Interviewer: The target is a lysozyme inhibitor LprI family protein from an unclassified Bradyrhizobium, possibly just one domain: MKHGRIRACDSISASSVTSPNERGKLMHAFAALLLALLINSPSSVAAAEPSSPSRKLCDPQKIRQTNVWVDCLQNALDKSETGLTTLVGKIAAAMRANDMLEEPKRDENRKLFEATQMKWLQLRDDDCKSFAANHAGLGFGAAQFRLVCLLDETVAREQTLKRRYRDDLQ

The starting design is a 74-residue minibinder: SFDVLGVDPEELERQLYDAAKAGITQVVLEVPDPDGNLRTLAVYITKKSDDRYTLYIVDENGDLYRFNAVVEDD

Predicted starting complex, target first:
Amino acid sequence: MKHGRIRACDSISASSVTSPNERGKLMHAFAALLLALLINSPSSVAAAEPSSPSRKLCDPQKIRQTNVWVDCLQNALDKSETGLTTLVGKIAAAMRANDMLEEPKRDENRKLFEATQMKWLQLRDDDCKSFAANHAGLGFGAAQFRLVCLLDETVAREQTLKRRYRDDLQ
Amino acid sequence: SFDVLGVDPEELERQLYDAAKAGITQVVLEVPDPDGNLRTLAVYITKKSDDRYTLYIVDENGDLYRFNAVVEDD
Repeated sequence: MKHGRIRACDSISASSVTSPNERGKLMHAFAALLLALLINSPSSVAAAEPSSPSRKLCDPQKIRQTNVWVDCLQNALDKSETGLTTLVGKIAAAMRANDMLEEPKRDENRKLFEATQMKWLQLRDDDCKSFAANHAGLGFGAAQFRLVCLLDETVAREQTLKRRYRDDLQ
Repeated sequence: SFDVLGVDPEELERQLYDAAKAGITQVVLEVPDPDGNLRTLAVYITKKSDDRYTLYIVDENGDLYRFNAVVEDD
């Protein structure tokens, strides 16, 4: 008997705040396979806005295979989240170094900023899940709309923080 | 691991292997959970190398998971 297998090397959630919920729908695998082949046509439904970060970074007119396009979006999101995390760290460091304020006030302001950013991250995840659920059918469209939303919101947040804290960052 | 999906991991691994070897890039799979109920998973399969794949799996709740995976042909 052939013993070929595909095994997960890493388990990396595509969203940093993914809570698994289960309520099943029943579909037969063979029917789903034929449907998946038909759905693999070029999709205009999840197309990003022409000026959006998701379209600029992962242009669906240039990346015609949907699986490759989804992979591009996730990789771009990973990079954007790393950039945002780094920027938040720099802003927090600037707050710790602000000698115009006494140390207890500096610490209080830094903690408020960090807590606000954590709340923003939760809001982003919930907004994008809600948006994707409202605009997509089952499965494939939900992934596409969710990733477009997460990437665009993350880049926008990074840009907002860069503008807001420009003087603090030098 | 695939265990976070709440389905039979051996059956999922078998179905994913068959799809990957067939060169399928997206597919809807039905995989039993521990109670025997079939769960629907939407899967994107991206080949990275001869034996390495990245998988994007959407469950029935719309939650998106990423896995880096290896094919073992034994």

Where do they meet?

Designer: The binder's fourth strand pairs with a target strand running from Arg5 to Ser13. Its sheet also lies against the target's helical residues, including Asn67, Asp71 and Gln74, and around Phe140. All structures and binding effects here are computed, not measured. Each trial is compared with the parent, the best design so far.

Interviewer: Binder Tyr44, on strand two, packs against target Thr66, Asn67, Val70 and Phe140, and hydrogen-bonds to Gln144 and the Phe140 backbone. How does Y44A change affinity?

Designer: Probably lowers it sharply. No reliable complex is predicted, presumably because a methyl group replaces neither the ring's packing nor the hydroxyl's bonding.

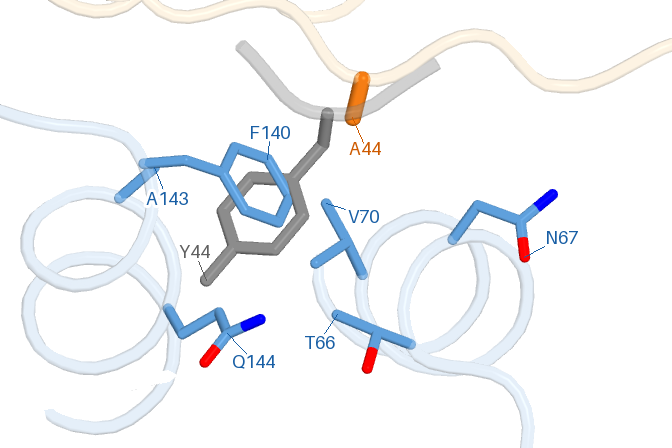
Y44A near target Asn67, Val70, Phe140 and Gln144, with the old side chain gray, the new one orange and target residues blue. These views use one predicted model apiece and draw its polar contacts as dashes; the text goes by what most predictions agree on, which may be fewer bonds.

Interviewer: Binder Asp18, in the helix, has no lasting target contact, while Ala42, on strand two, rests on target Gly139 and Phe140. What's the verdict on D18E+A42H?

Designer: Favourable: predicted binding improves, and this becomes the parent. Glu18 stays clear of the target and His42 keeps alanine's partners, though binder Val58 leaves Gly139. The larger ring may cover that patch better, but neither substitution can be credited alone.

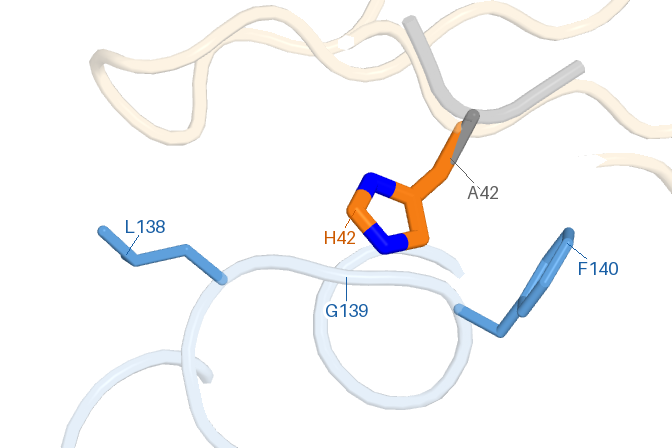
A42H beside target Leu138, Gly139 and Phe140.

Interviewer: Binder Lys48, in a loop, forms a salt bridge with target Asp71. Which way does K48R move binding?

Designer: Neither way, by prediction, so Lys48 stays. Arginine keeps the bridge, suggesting either positive side chain serves. Binder Phe67 loses contact with target Ala8, at no evident cost.

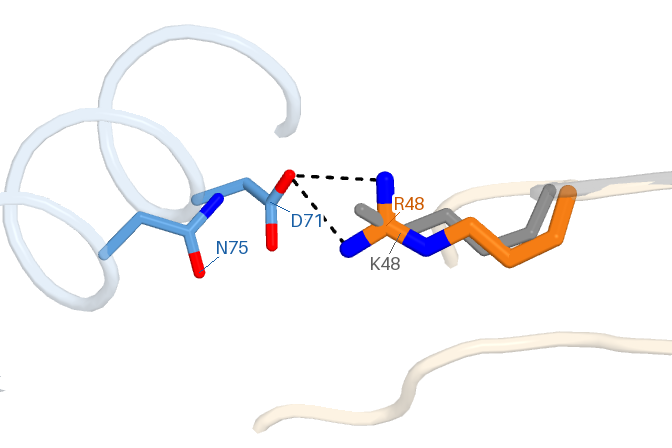
K48R near target Asp71 and Asn75.

Interviewer: Binder Gln26, on strand one, lies against target Phe140. True or false: Q26H would cost some binding.

Designer: True, the predicted loss is large, and no convincing binding mode emerges. Perhaps a rigid ring fits poorly where flexible glutamine can adapt.

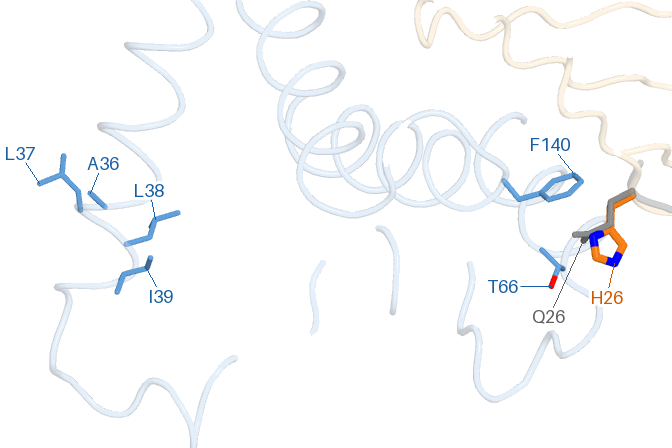
Q26H with target Thr66, Phe140 and Ala36 through Ile39.

Interviewer: Binder Arg66, on strand four, touches target Ile12 and Gln74 and forms a salt bridge with Asp78. Should R66H be considered a gain-of-binding variant?

Designer: No, it is predicted to lose binding. Histidine retains the packing but not the bridge, probably because it is shorter and mostly uncharged.

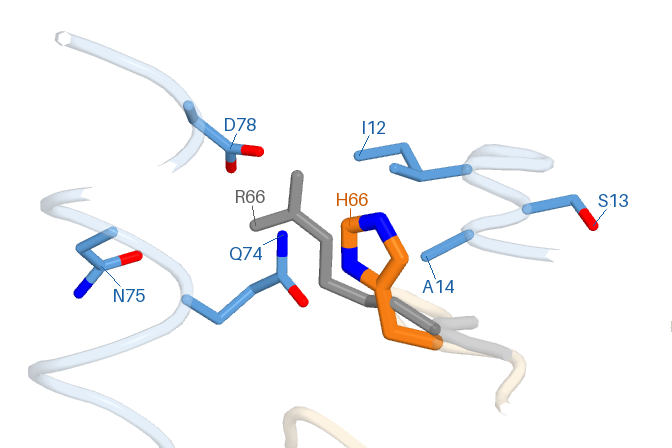
R66H among target Ile12, Gln74 and Asp78.

Interviewer: Suppose R66E replaced that same bridging arginine. Would the binder become poorer?

Designer: Yes, a far poorer one is expected, with no dependable placement on the target. Glutamate would bring negative charge toward target Asp78, and repulsion could explain why it fares worse than histidine.

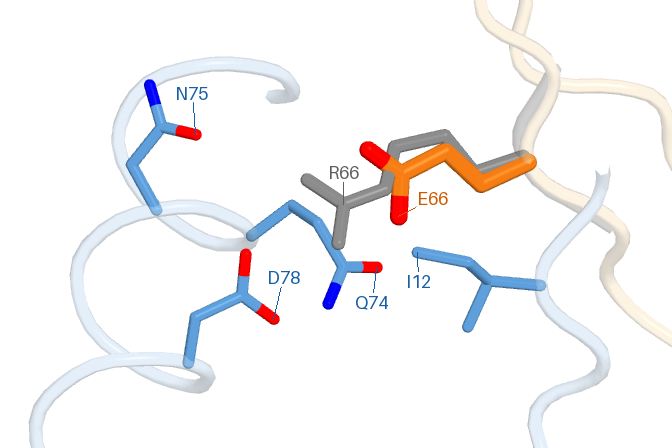
R66E laid onto the earlier design's pose, near target Ile12, Gln74 and Asp78.

Interviewer: Binder Thr54, on strand three, only grazes target Asp71. How does T54S change affinity?

Designer: Probably lowers it greatly. Yet serine hydrogen-bonds to Asp71, and binder Thr46 gains a bond to target Asn67, so the contacts don't explain it. Threonine's branched side chain may help stabilize the strand.

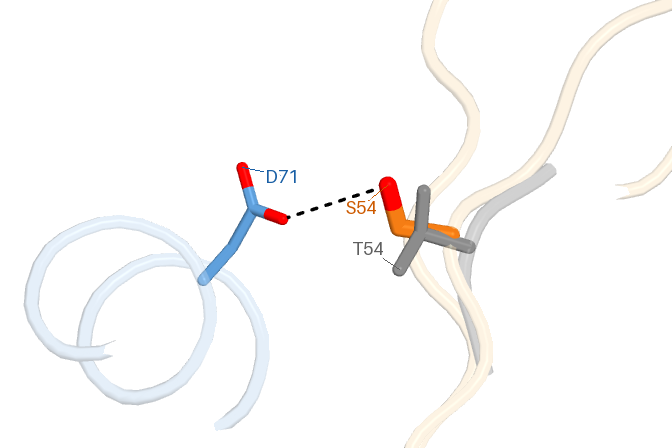
T54S beside target Asp71.

Interviewer: Binder Val27, on strand one, brushes target Phe140, and Tyr44 spans Thr66, Asn67, Val70 and Phe140 on the target. What's the verdict on V27G+Y44A?

Designer: Unfavourable, with much weaker predicted binding and no trustworthy pose. Glycine could loosen the sheet, but Y44A was already very damaging alone, so the part V27G plays is unknown.

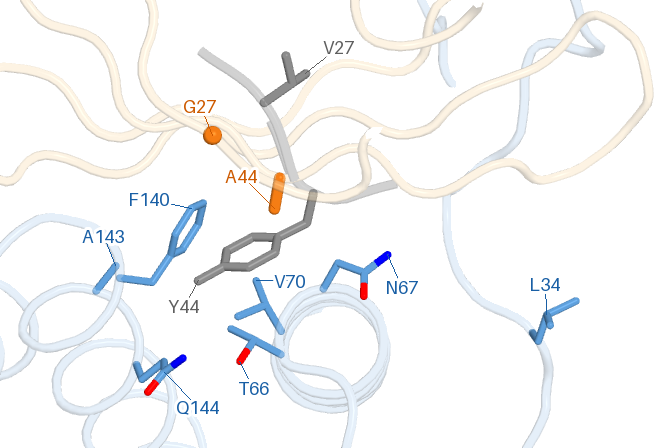
V27G+Y44A near target Asn67, Val70, Phe140 and Gln144.

Interviewer: Binder Tyr44 also makes those hydrogen bonds to target Phe140 and Gln144. In which direction does Y44Q take binding?

Designer: Steeply downward in the prediction, and the complex is again uncertain. Glutamine can form hydrogen bonds, so polarity alone seems insufficient without tyrosine's reach and flat ring.

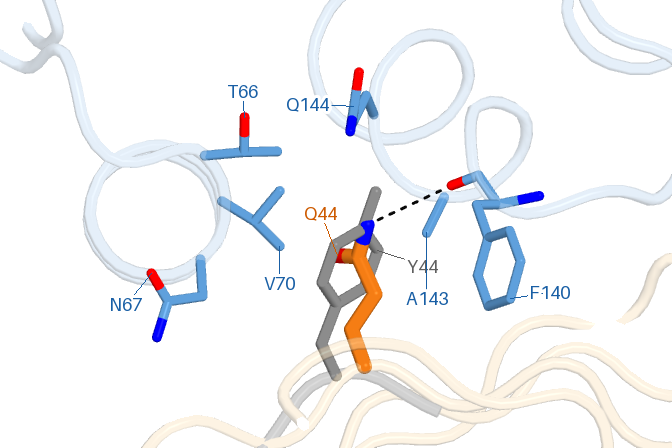
Y44Q facing target Val70, Phe140 and Gln144.

Interviewer: Binder Glu13, in the helix, makes a salt bridge with target Arg5 and packs against Ile6 and Arg7. True or false: E13Q would cost some binding.

Designer: False; it gains predicted binding and becomes the parent. Gln13 merely skims Arg5 and Ile6, and binder Leu16 and Tyr53 lose contact with Ile6. Those changes don't account for the gain, though the bridge appears dispensable.

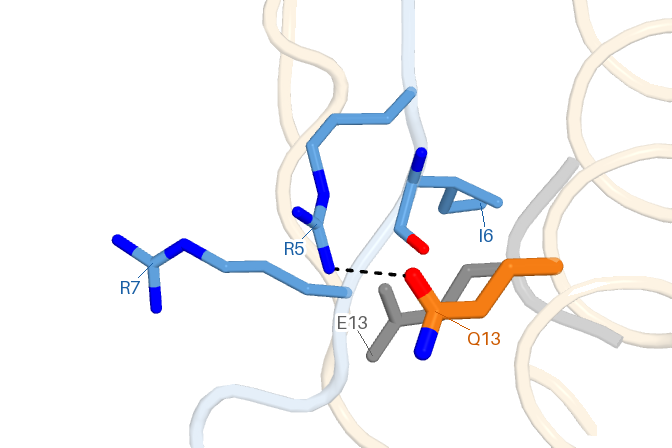
E13Q next to target Arg5, Ile6 and Arg7.

Interviewer: On binder strand four, Leu64 contacts target Ala143 and Leu147, and Asn68 pairs backbones with target Cys9 and Asp10. Is L64Y+N68D a gain-of-binding variant?

Designer: No, modelled binding falls heavily. Tyr64 keeps leucine's partners and adds a hydrogen bond to target Gln74, but Asp68 pairs only with Cys9, and binder Arg66 loses its backbone bond to target Ile12. Tyrosine's bulk or repulsion between Asp68 and Asp10 might disturb the strand pairing; this trial cannot separate them.

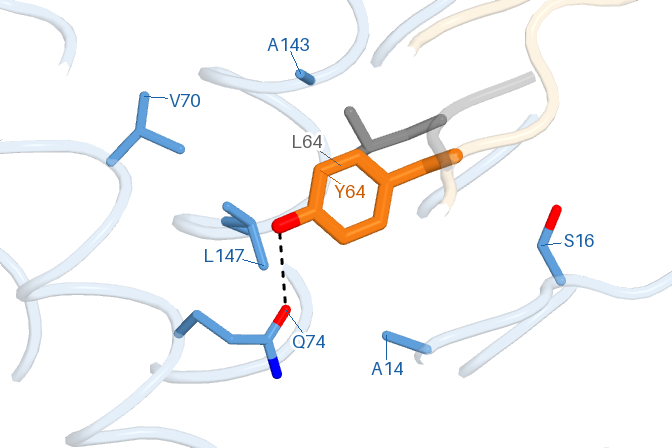
L64Y near target Gln74, Ala143 and Leu147.

Interviewer: Binder Thr46, on strand two, hydrogen-bonds to the backbone of target Asn67 and touches Asp71. Suppose T46V were present. Would the binder become poorer?

Designer: No, a better one is predicted, and it becomes the parent. Valine gives up the hydrogen bond and packs on both residues. It has threonine's shape, and probably avoids the cost of partly burying a hydroxyl.

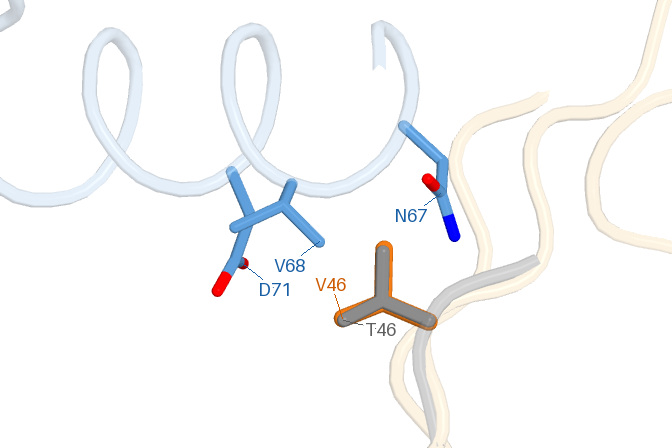
T46V against target Asn67, Val68 and Asp71.

Interviewer: In this parent, binder Tyr44 has the same packing and hydrogen bonds as before. How does Y44A change affinity now?

Designer: Probably lowers it sharply again. This time there is a pose to inspect: alanine reaches only target Asn67 and Phe140, and both hydrogen bonds vanish. Binder Gln26 and Val28 lose Phe140, while Val58 shifts onto it from Ala143. Tyrosine seems to organize the whole patch.

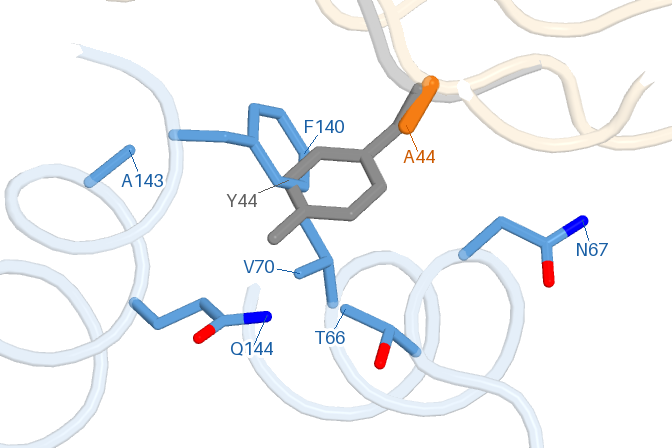
Y44A with target Thr66, Asn67, Val70, Phe140 and Gln144.

Interviewer: Binder Tyr56, on strand three, covers target Val70, Asp71 and Gln74, hydrogen-bonding to Asp71. What's the verdict on Y56P?

Designer: Unfavourable, with a large predicted loss. Proline touches Val70 and Gln74 but not Asp71, and binder Tyr44 and Leu64 lose target Thr66 and Ala143 respectively. Lacking a backbone amide hydrogen, proline may also distort the sheet.

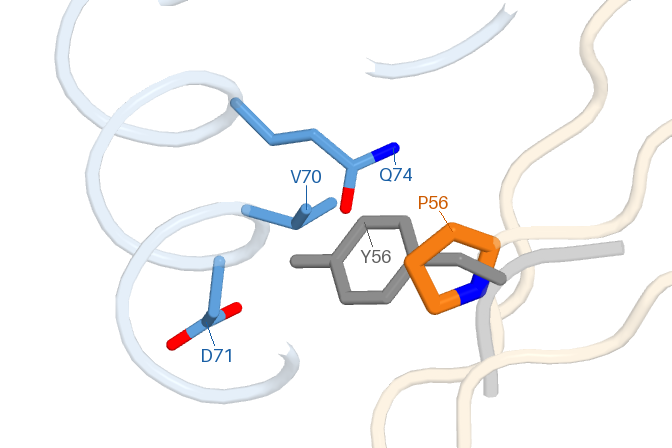
Y56P opposite target Val70, Asp71 and Gln74.

Interviewer: Binder Val71, on strand four, sits against target Ile6. Which way does V71A move binding?

Designer: No real change is predicted, so the parent stands. Alanine makes only glancing contact with target Arg5 and Ile6, and binder Ala69 loses Ile6. Binder Phe2 and Gln13 pick up contacts with Ile6, which may compensate.

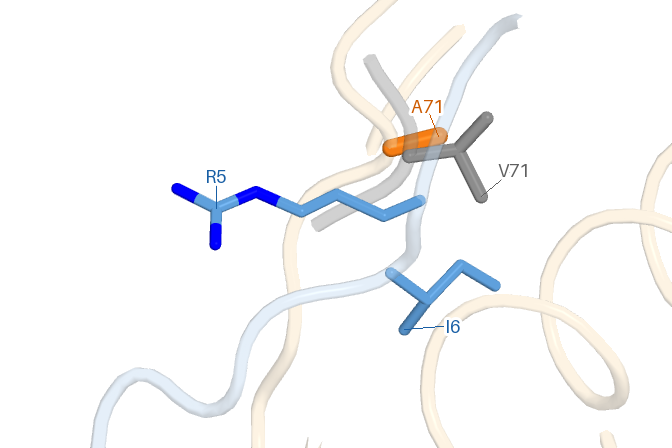
V71A beside target Arg5 and Ile6.

Interviewer: Which design comes out best?

Designer: The one carrying E13Q+D18E+A42H+T46V, with a confidently modelled interface and far better predicted binding than the start: SFDVLGVDPEELQRQLYEAAKAGITQVVLEVPDPDGNLRTLHVYIVKKSDDRYTLYIVDENGDLYRFNAVVEDD

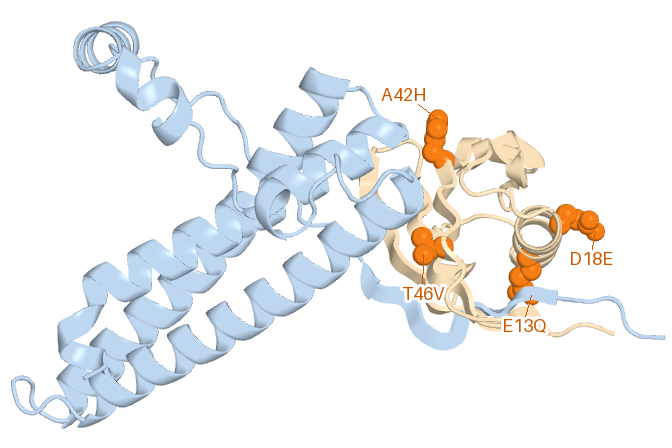
The final complex, target pale blue and binder pale orange, with side chains that differ from the start as orange spheres.

Interviewer: What does this target want from a binder?

Designer: The predictions favor an intact sheet whose edge, binder residues 66 to 72, pairs with the target strand from Arg5 to Ile12. They favor tyrosine at binder position 44, packing between target Val70 and Phe140, and at 56, bonding to Asp71. Position 66 suits arginine facing target Asp78, and 48 accepts lysine or arginine facing Asp71. Valine is preferred to threonine at 46, and glutamine to glutamate at 13. His42 comes with Glu18, their separate effects unknown, while 71 tolerates alanine.

They disfavor shrinking Tyr44, putting histidine or especially glutamate at 66, and introducing Q26H, T54S, Y56P or L64Y+N68D. An extra hydrogen bond or salt bridge does not by itself mean better predicted binding.